Designing a minibinder against the thioesterase THEM4

A phenylalanine on one of the target's helices sits between two aspartates, an oily ring with a negative charge on either side. Our starting minibinder gathers side chains from its first and third helices around that ring. The target is the acyl-coenzyme A thioesterase THEM4 from an Actinomycetes bacterium, possibly just one domain of it.

Here is the target: MYSEEDSSLADLGTALRALQNAATGTSAPLEVAAEVAEAINKITELLRPFNCPVESLGRDFDTYVRARAAHTLQPIFHELHREKNESVEFSVRFAMFHRNPFGQVHGGAIAMMFDSSIARLGLDGEKRFLTANLSVDYRAAAPIDVDLIVKIRVARSEGRKRFIEGELSNGDVLIAEVHALFIEARS

And here is the starting binder: MTREERLKKSFKTFKIYLIIEGIFTPEEQKDEDNVDDLREYFVDIILFFYGGLYTVKEIEDYFNENR

This is the structural model for those sequences.
Amino acid sequence: MYSEEDSSLADLGTALRALQNAATGTSAPLEVAAEVAEAINKITELLRPFNCPVESLGRDFDTYVRARAAHTLQPIFHELHREKNESVEFSVRFAMFHRNPFGQVHGGAIAMMFDSSIARLGLDGEKRFLTANLSVDYRAAAPIDVDLIVKIRVARSEGRKRFIEGELSNGDVLIAEVHALFIEARS
Amino acid sequence: MTREERLKKSFKTFKIYLIIEGIFTPEEQKDEDNVDDLREYFVDIILFFYGGLYTVKEIEDYFNENR
Repeated sequence: MYSEEDSSLADLGTALRALQNAATGTSAPLEVAAEVAEAINKITELLRPFNCPVESLGRDFDTYVRARAAHTLQPIFHELHREKNESVEFSVRFAMFHRNPFGQVHGGAIAMMFDSSIARLGLDGEKRFLTANLSVDYRAAAPIDVDLIVKIRVARSEGRKRFIEGELSNGDVLIAEVHALFIEARS
Repeated sequence: MTREERLKKSFKTFKIYLIIEGIFTPEEQKDEDNVDDLREYFVDIILFFYGGLYTVKEIEDYFNENR
């Protein structure tokens, strides 16, 4: 049974996404924008005493999760299928915050989503993998506020190297393809 | 922090992690059909961050006793 404290990090992330989406492209009068900025600055000061040291990130599970909870550059993921160390499938949902000037999902947001999706393959337990190459081919426009499907698979493994392939689609429409090389970090 | 305190804290964090990452909702975490998958995820996470400190059996026993 979860306590309200246990869900607070997820709630923080949800609130940040809502704020960022509402602010993106807002037609608010300048007076309202100034009031919102001041309110946000006050909220920022609530968090400042609890800033995480850079050297602590990724060293333990708690700080790892705290960092990811508010990483709103990523879309919202929902895992649909996973075969450990072989393949993963997610639905992903981009929002107004992720739009480029032309009303489509930013190509960089798609690339970051692919990088994160590949990391979710759970490659070999205690081993850490680093992105050595990430190559994305963009085939069609990616809409916001639509559940899109990302599929990722290990195409080949050679010692410390993992060659990755994947795609992002909207139903039958291929949006983008990824080819990546991940390399096991030295311990 | 003791080995026991770390594992207890990690189990609480694990439940939040599943939500943030979109792996299991709170409702799906309570579903008995997901218990084996939940145990595997928890084992994988502890081994990834703390593999030198715990055996698979220790992690599984903790999960089974505290889920």

Every structure and every effect on binding that we discuss is computed, not measured. Each round mutates the incumbent, the best binder so far, and is judged against it.

We begin with Ile16Leu, Phe49Ile and Tyr50Phe. Ile16 rests on target Leu9, while Phe49 and Tyr50 press on that ring, target Phe61, with Tyr50 also hydrogen-bonding to its backbone. Predicted affinity goes down, so we keep the starting design. Leu16 adds target Val65, but Ile49 loses target Asp60 and Phe50 only grazes the ring. The missing hydroxyl is a plausible cause.

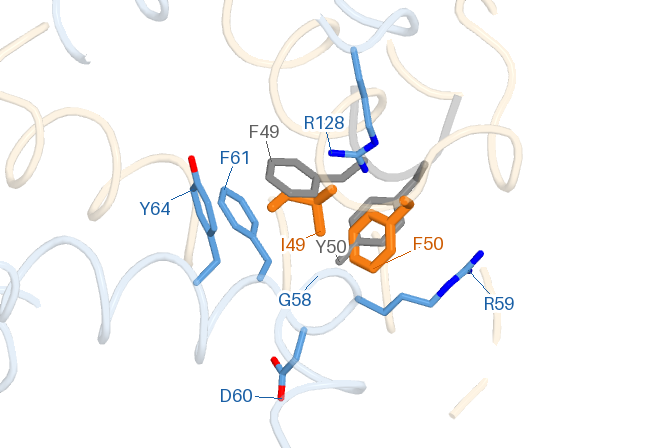
Phe49Ile and Tyr50Phe beside target Asp60, Phe61 and Tyr64, with old side chains gray, new ones orange and target residues blue. Each close-up shows one of several predicted models, with close polar atoms joined by dashes; the text counts only contacts that most of the models share.

Round two pairs Ile16Tyr, against target Leu9, with Glu40Asp, where the glutamate brushes target Lys84. The pair weakens modelled binding. Tyr16 spreads over target Asp6, Leu9, Ala10, Val65 and Ala69 and gains a backbone hydrogen bond, while the shorter Asp40 loses touch. Broader contact is evidently no guarantee.

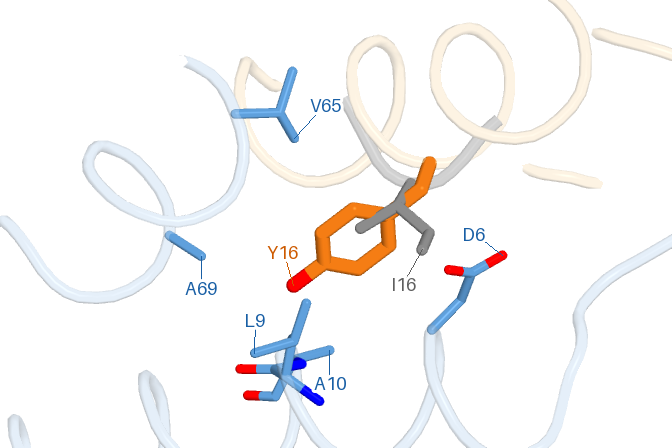
Ile16Tyr among target Asp6, Leu9, Ala10, Val65 and Ala69.

Round three tries Ile16His, at the same spot, with Gln29Met, where the glutamine skims target Tyr2. The model expects binding to rise, and this becomes the incumbent. His16 keeps Leu9 and hydrogen-bonds to the backbone of target Asp6. Met29 lies against target Met1 and Tyr2, and the binder's Phe11 and Phe14 also reach Met1. A hydrophobic cluster around the start of the target chain may be the gain, though the mutations share the credit.

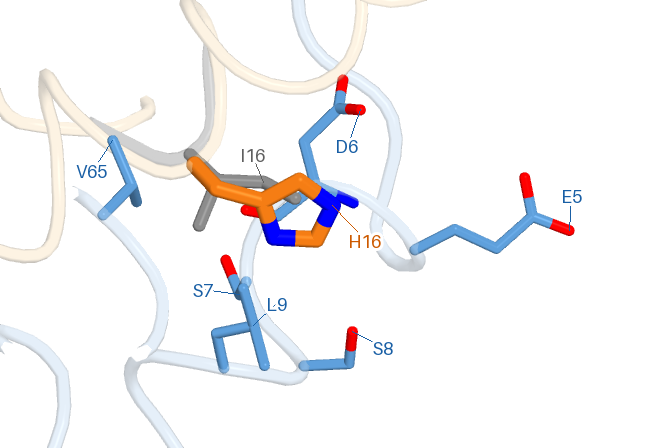
Ile16His beside target Asp6 and Leu9.

Next come Ile20Leu, Glu21Asp and Pro26Val. Ile20 nestles against target Leu9, Ala10 and Ala69, Glu21 forms salt bridges with target Arg68 and Arg120, and Pro26 touches target Tyr2. The mutant is predicted to hold on far more loosely than the incumbent. Most contacts survive, although Asp21 no longer lies along Arg68 and the binder's first helix loses some hold on target Met1, Asp6 and Ser7. Small changes of shape may unsettle that helix.

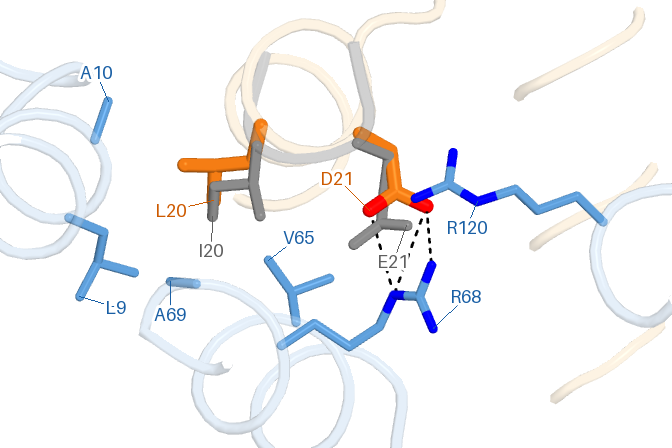
Ile20Leu and Glu21Asp near target Leu9, Ala69, Arg68 and Arg120.

Round five makes Phe14Trp, Gly22Tyr and Glu40Val. Phe14 contacts target Met1 and Phe61, Gly22 hydrogen-bonds backbone to backbone with target Glu79, and Glu40 now pairs with target Lys84. The computed verdict is strongly unfavorable. Trp14 keeps its partners, but Val40 gives up the salt bridge, and Tyr22 trades the backbone bond for contact with target Ile76 and His78. The neighboring Glu21 also loses part of its hold, suggesting a displaced loop.

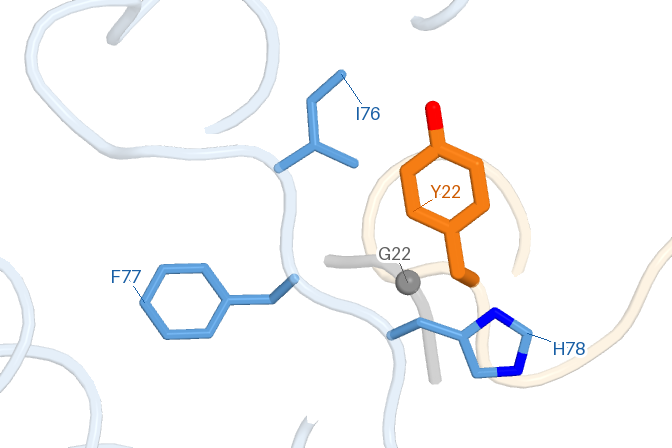
Gly22Tyr beside target Ile76, Phe77 and His78.

Round six brings Phe14Leu, Tyr50Arg and Gly52Ser. Both aromatics rest on target Phe61, Tyr50 also hydrogen-bonds to target Asp60, and Gly52's backbone bonds to target Glu126. Together the mutations severely compromise predicted affinity. The model cannot place this binder with confidence, so we have no new contacts to read. Removing both rings from around Phe61 is a reasonable suspect.

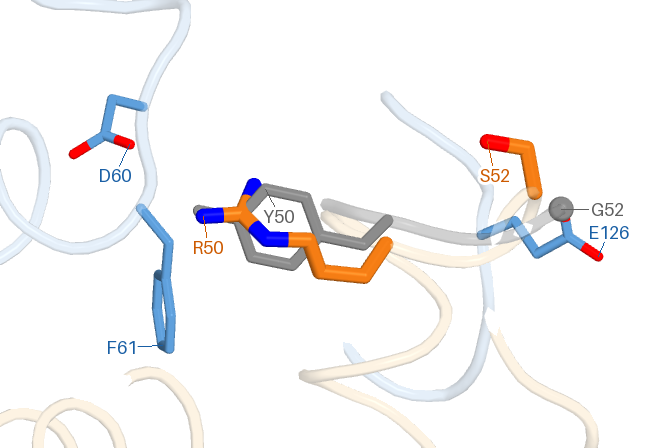
Tyr50Arg and Gly52Ser with target Asp60, Phe61 and Glu126.

Now take Lys15Arg and Gly22Asp. Lys15 touches target Met1 and pairs with target Asp6, while Gly22 makes its backbone bond to target Glu79. Predicted affinity drops. Arg15 preserves the lysine's contacts, whereas Asp22 exchanges Glu79 for a hydrogen bond to target His78, and the binder's Glu21 again slips. That points toward the loop.

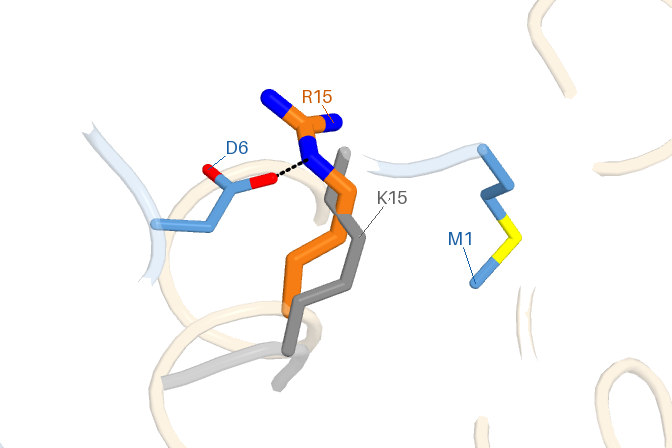
Lys15Arg beside target Met1 and Asp6.

Round eight combines Ile19Val, where the isoleucine covers target Tyr2, Asp6, Ser7 and Ala10, with Gly22Ala in that same loop. These greatly weaken modelled binding. Val19 retains only Tyr2, and even alanine at 22 loses the bond to target Glu79. Glycine, with no side chain and unusual backbone freedom, probably lets the loop approach the target's strand.

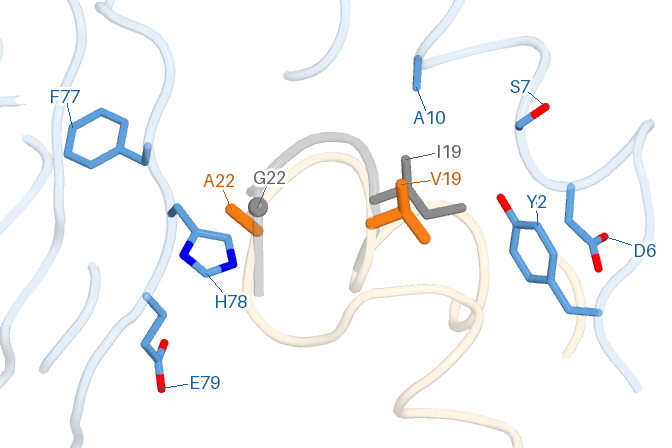
Ile19Val and Gly22Ala near target Tyr2, Asp6, His78 and Glu79.

Round nine makes Tyr41Arg and Ile45Val. Tyr41 hydrogen-bonds to target Glu79 and Arg82, and Ile45 leans on target Phe61. The model expects binding to strengthen, and we carry both forward. Arg41 forms a salt bridge with Glu79, which may outweigh having the like charge of Arg82 nearby. Val45 still meets the ring, and its own contribution cannot be separated.

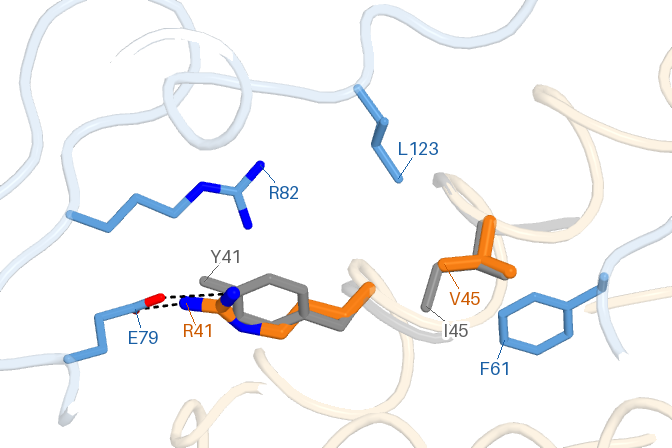
Tyr41Arg and Ile45Val with target Phe61, Glu79 and Arg82.

Round ten tries Lys9Leu, Lys30Arg and Leu47Lys. Lys9 lies against target Asp62, Lys30 against target Tyr2, and Leu47 just reaches target Gly125 and Glu126. The mutant is predicted to hold on about as tightly as the incumbent, which stays. Leu9 keeps Asp62, Arg30 drifts from Tyr2, and Lys47 gains a salt bridge with Glu126. These effects may be small, or may cancel.

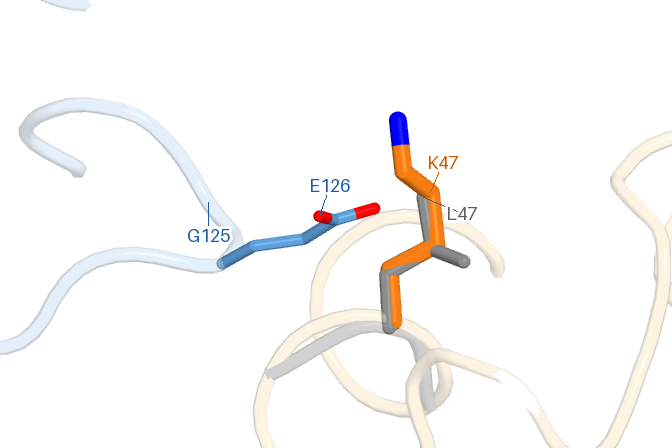
Leu47Lys beside target Gly125 and Glu126.

Next are Ile19Arg, Pro26Ala and Val45Ile. Ile19 contacts target Tyr2, Asp6 and Ser7, Pro26 shares Tyr2, and Val45 meets target Phe61. The computed verdict is unfavorable. Ala26 and Ile45 keep their partners, but Arg19 retains only Tyr2, and the binder's Phe14 and Met29 release target Met1. Ile19 may help seat this whole stretch of the target.

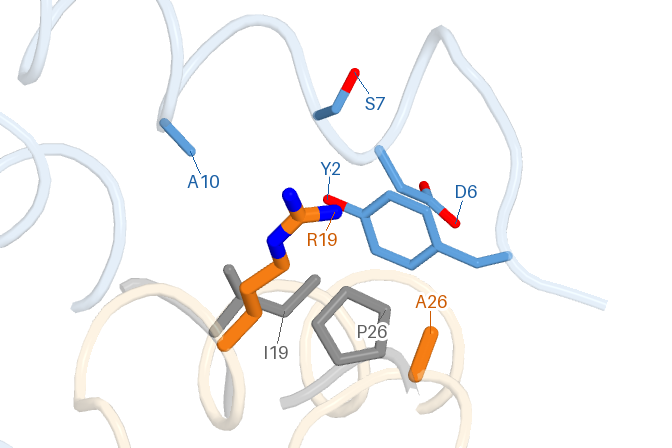
Ile19Arg and Pro26Ala near target Tyr2, Asp6 and Ser7.

Round twelve takes just Lys30Arg, at target Tyr2, and Leu47Lys, at the fringe of target Glu126. Predicted affinity is conserved, and the incumbent remains. This time Arg30 stays on Tyr2 and Lys47 finds no lasting partner, so its salt bridge looks unreliable. Comparison with round ten also suggests that Lys9Leu matters little.

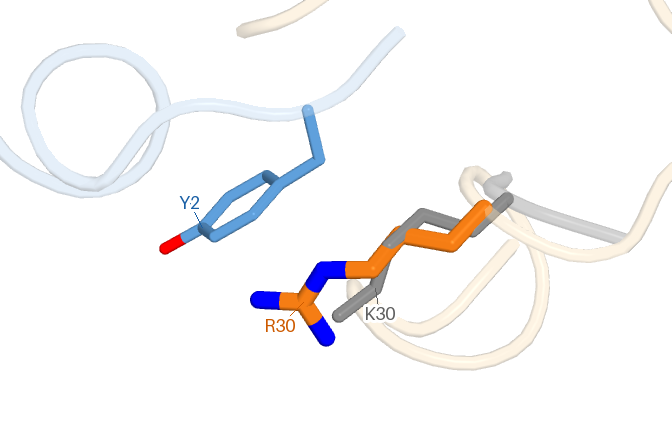
Lys30Arg beside target Tyr2.

Round thirteen pairs Lys9His, at target Asp62, with Met29Ile, where the methionine spans target Met1 and Tyr2. Predicted affinity goes down. His9 hydrogen-bonds to Asp62, but Ile29 loses the target, and the binder's Phe11, Phe14 and Lys15 all let go of Met1. Methionine's long, flexible side chain seems to support that cluster.

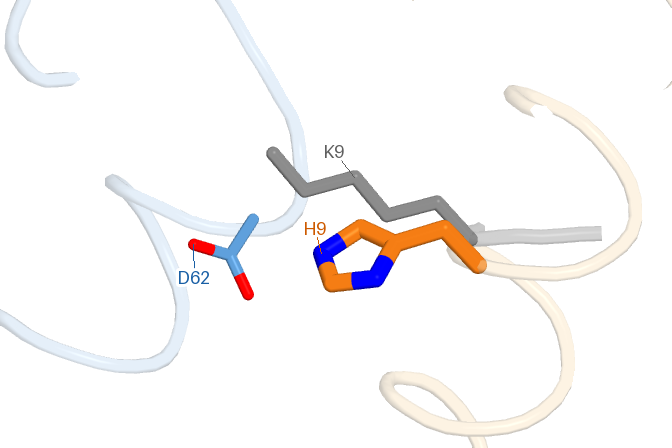
Lys9His beside target Asp62.

Then come Asp44Leu and Val45Met. Asp44 forms a salt bridge with target Lys84, and Val45 sits against target Phe61. The pair sharply weakens modelled binding. Leu44 gives up the charge pair and meets target Asp124, a poor match for a hydrocarbon. Met45 keeps Phe61, though its length may crowd the site, and the binder's first helix sheds contacts too.

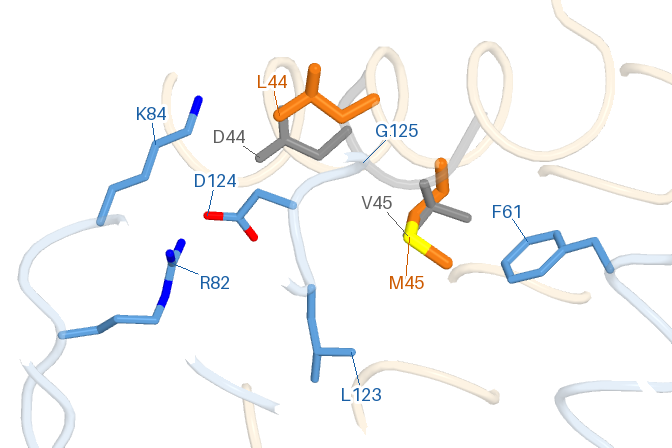
Asp44Leu and Val45Met near target Phe61, Lys84 and Asp124.

Round fifteen makes Ile19Gln and Arg41Leu, replacing the residue on target Tyr2, Asp6 and Ser7 and the partner of target Glu79. The model expects binding to fall steeply. Gln19 merely brushes target Ala10, and Leu41 makes no stable contact. Losing either the packing or the salt bridge could account for it.

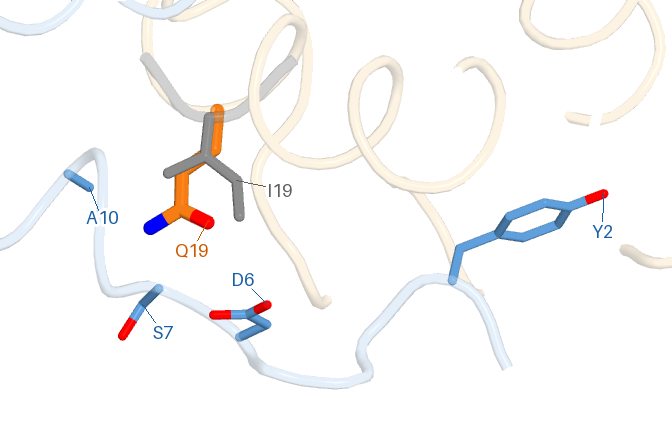
Ile19Gln near target Tyr2, Asp6, Ser7 and Ala10.

Round sixteen brings Phe24Tyr, Leu38Met and Leu47Lys. Phe24 has no regular partner, Leu38 touches target Met1, and Leu47 skirts target Gly125 and Glu126. The mutant is predicted to hold on more tightly than the incumbent, and replaces it. Tyr24 still makes no lasting contact, Met38 keeps Met1, and Lys47 pairs with Glu126. Since Lys47 also appeared in two neutral rounds, the contacts do not fully explain the gain.

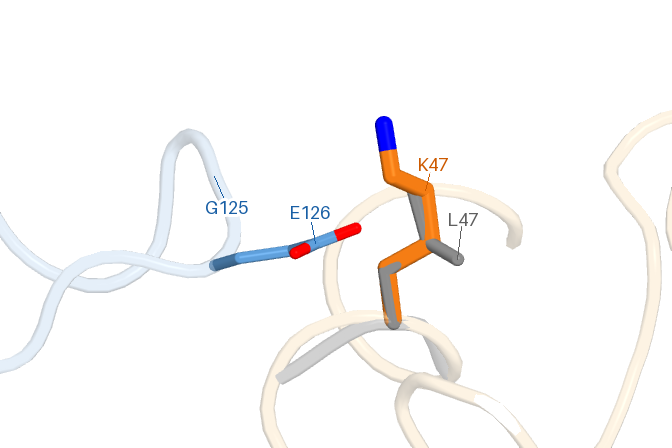
Leu47Lys with target Gly125 and Glu126.

Round seventeen tries Ile19Thr and Ile20Leu. Ile19 lies on target Tyr2, Asp6 and Ser7, and Ile20 on target Leu9, Ala10 and Ala69. The computed verdict is strongly unfavorable. Leu20 keeps its partners, but Thr19 loses the target and the cluster around target Met1 loosens. Every replacement at 19 has shed contacts, suggesting that isoleucine's size and hydrophobic shape both matter.

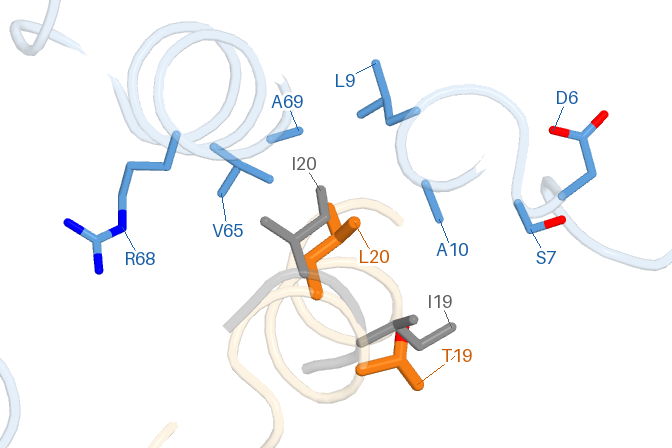
Ile19Thr and Ile20Leu near target Asp6, Ser7, Leu9 and Ala69.

The best design is therefore the one from round sixteen, carrying Ile16His, Phe24Tyr, Gln29Met, Leu38Met, Tyr41Arg, Ile45Val and Leu47Lys. Its interface is modelled with confidence, and its predicted binding is far better than the starting design's.

Here is its sequence: MTREERLKKSFKTFKHYLIIEGIYTPEEMKDEDNVDDMRERFVDVIKFFYGGLYTVKEIEDYFNENR

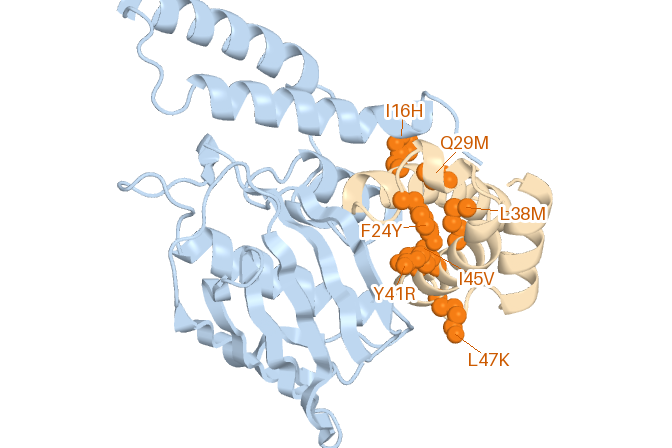
The whole final complex, with the target pale blue, the binder pale orange and side chains that differ from the start as orange spheres.

So what does this target want? Bearing in mind that no mutation was tested alone, the predictions favor surrounding target Phe61 with the binder's aromatic Phe14, Tyr17, Phe49 and Tyr50 and a compact Val45, keeping Tyr50's hydroxyl for the target backbone. Along the target's opening stretch, they favor Met29 on target Met1 and Tyr2, His16 at target Asp6, and isoleucines at binder positions 19 and 20.

Elsewhere they favor complementary charges, with the binder's Glu21 facing target Arg68 and Arg120, Arg41 facing target Glu79, and Glu40 and Asp44 facing target Lys84. The binder's Lys47 is a less certain asset, and its positions 9 and 30 appear more forgiving. The predictions argue against giving the binder's Gly22 any side chain, shrinking Ile19 or making it polar, stripping aromatics from around target Phe61, and trading these salt bridges for hydrophobic residues.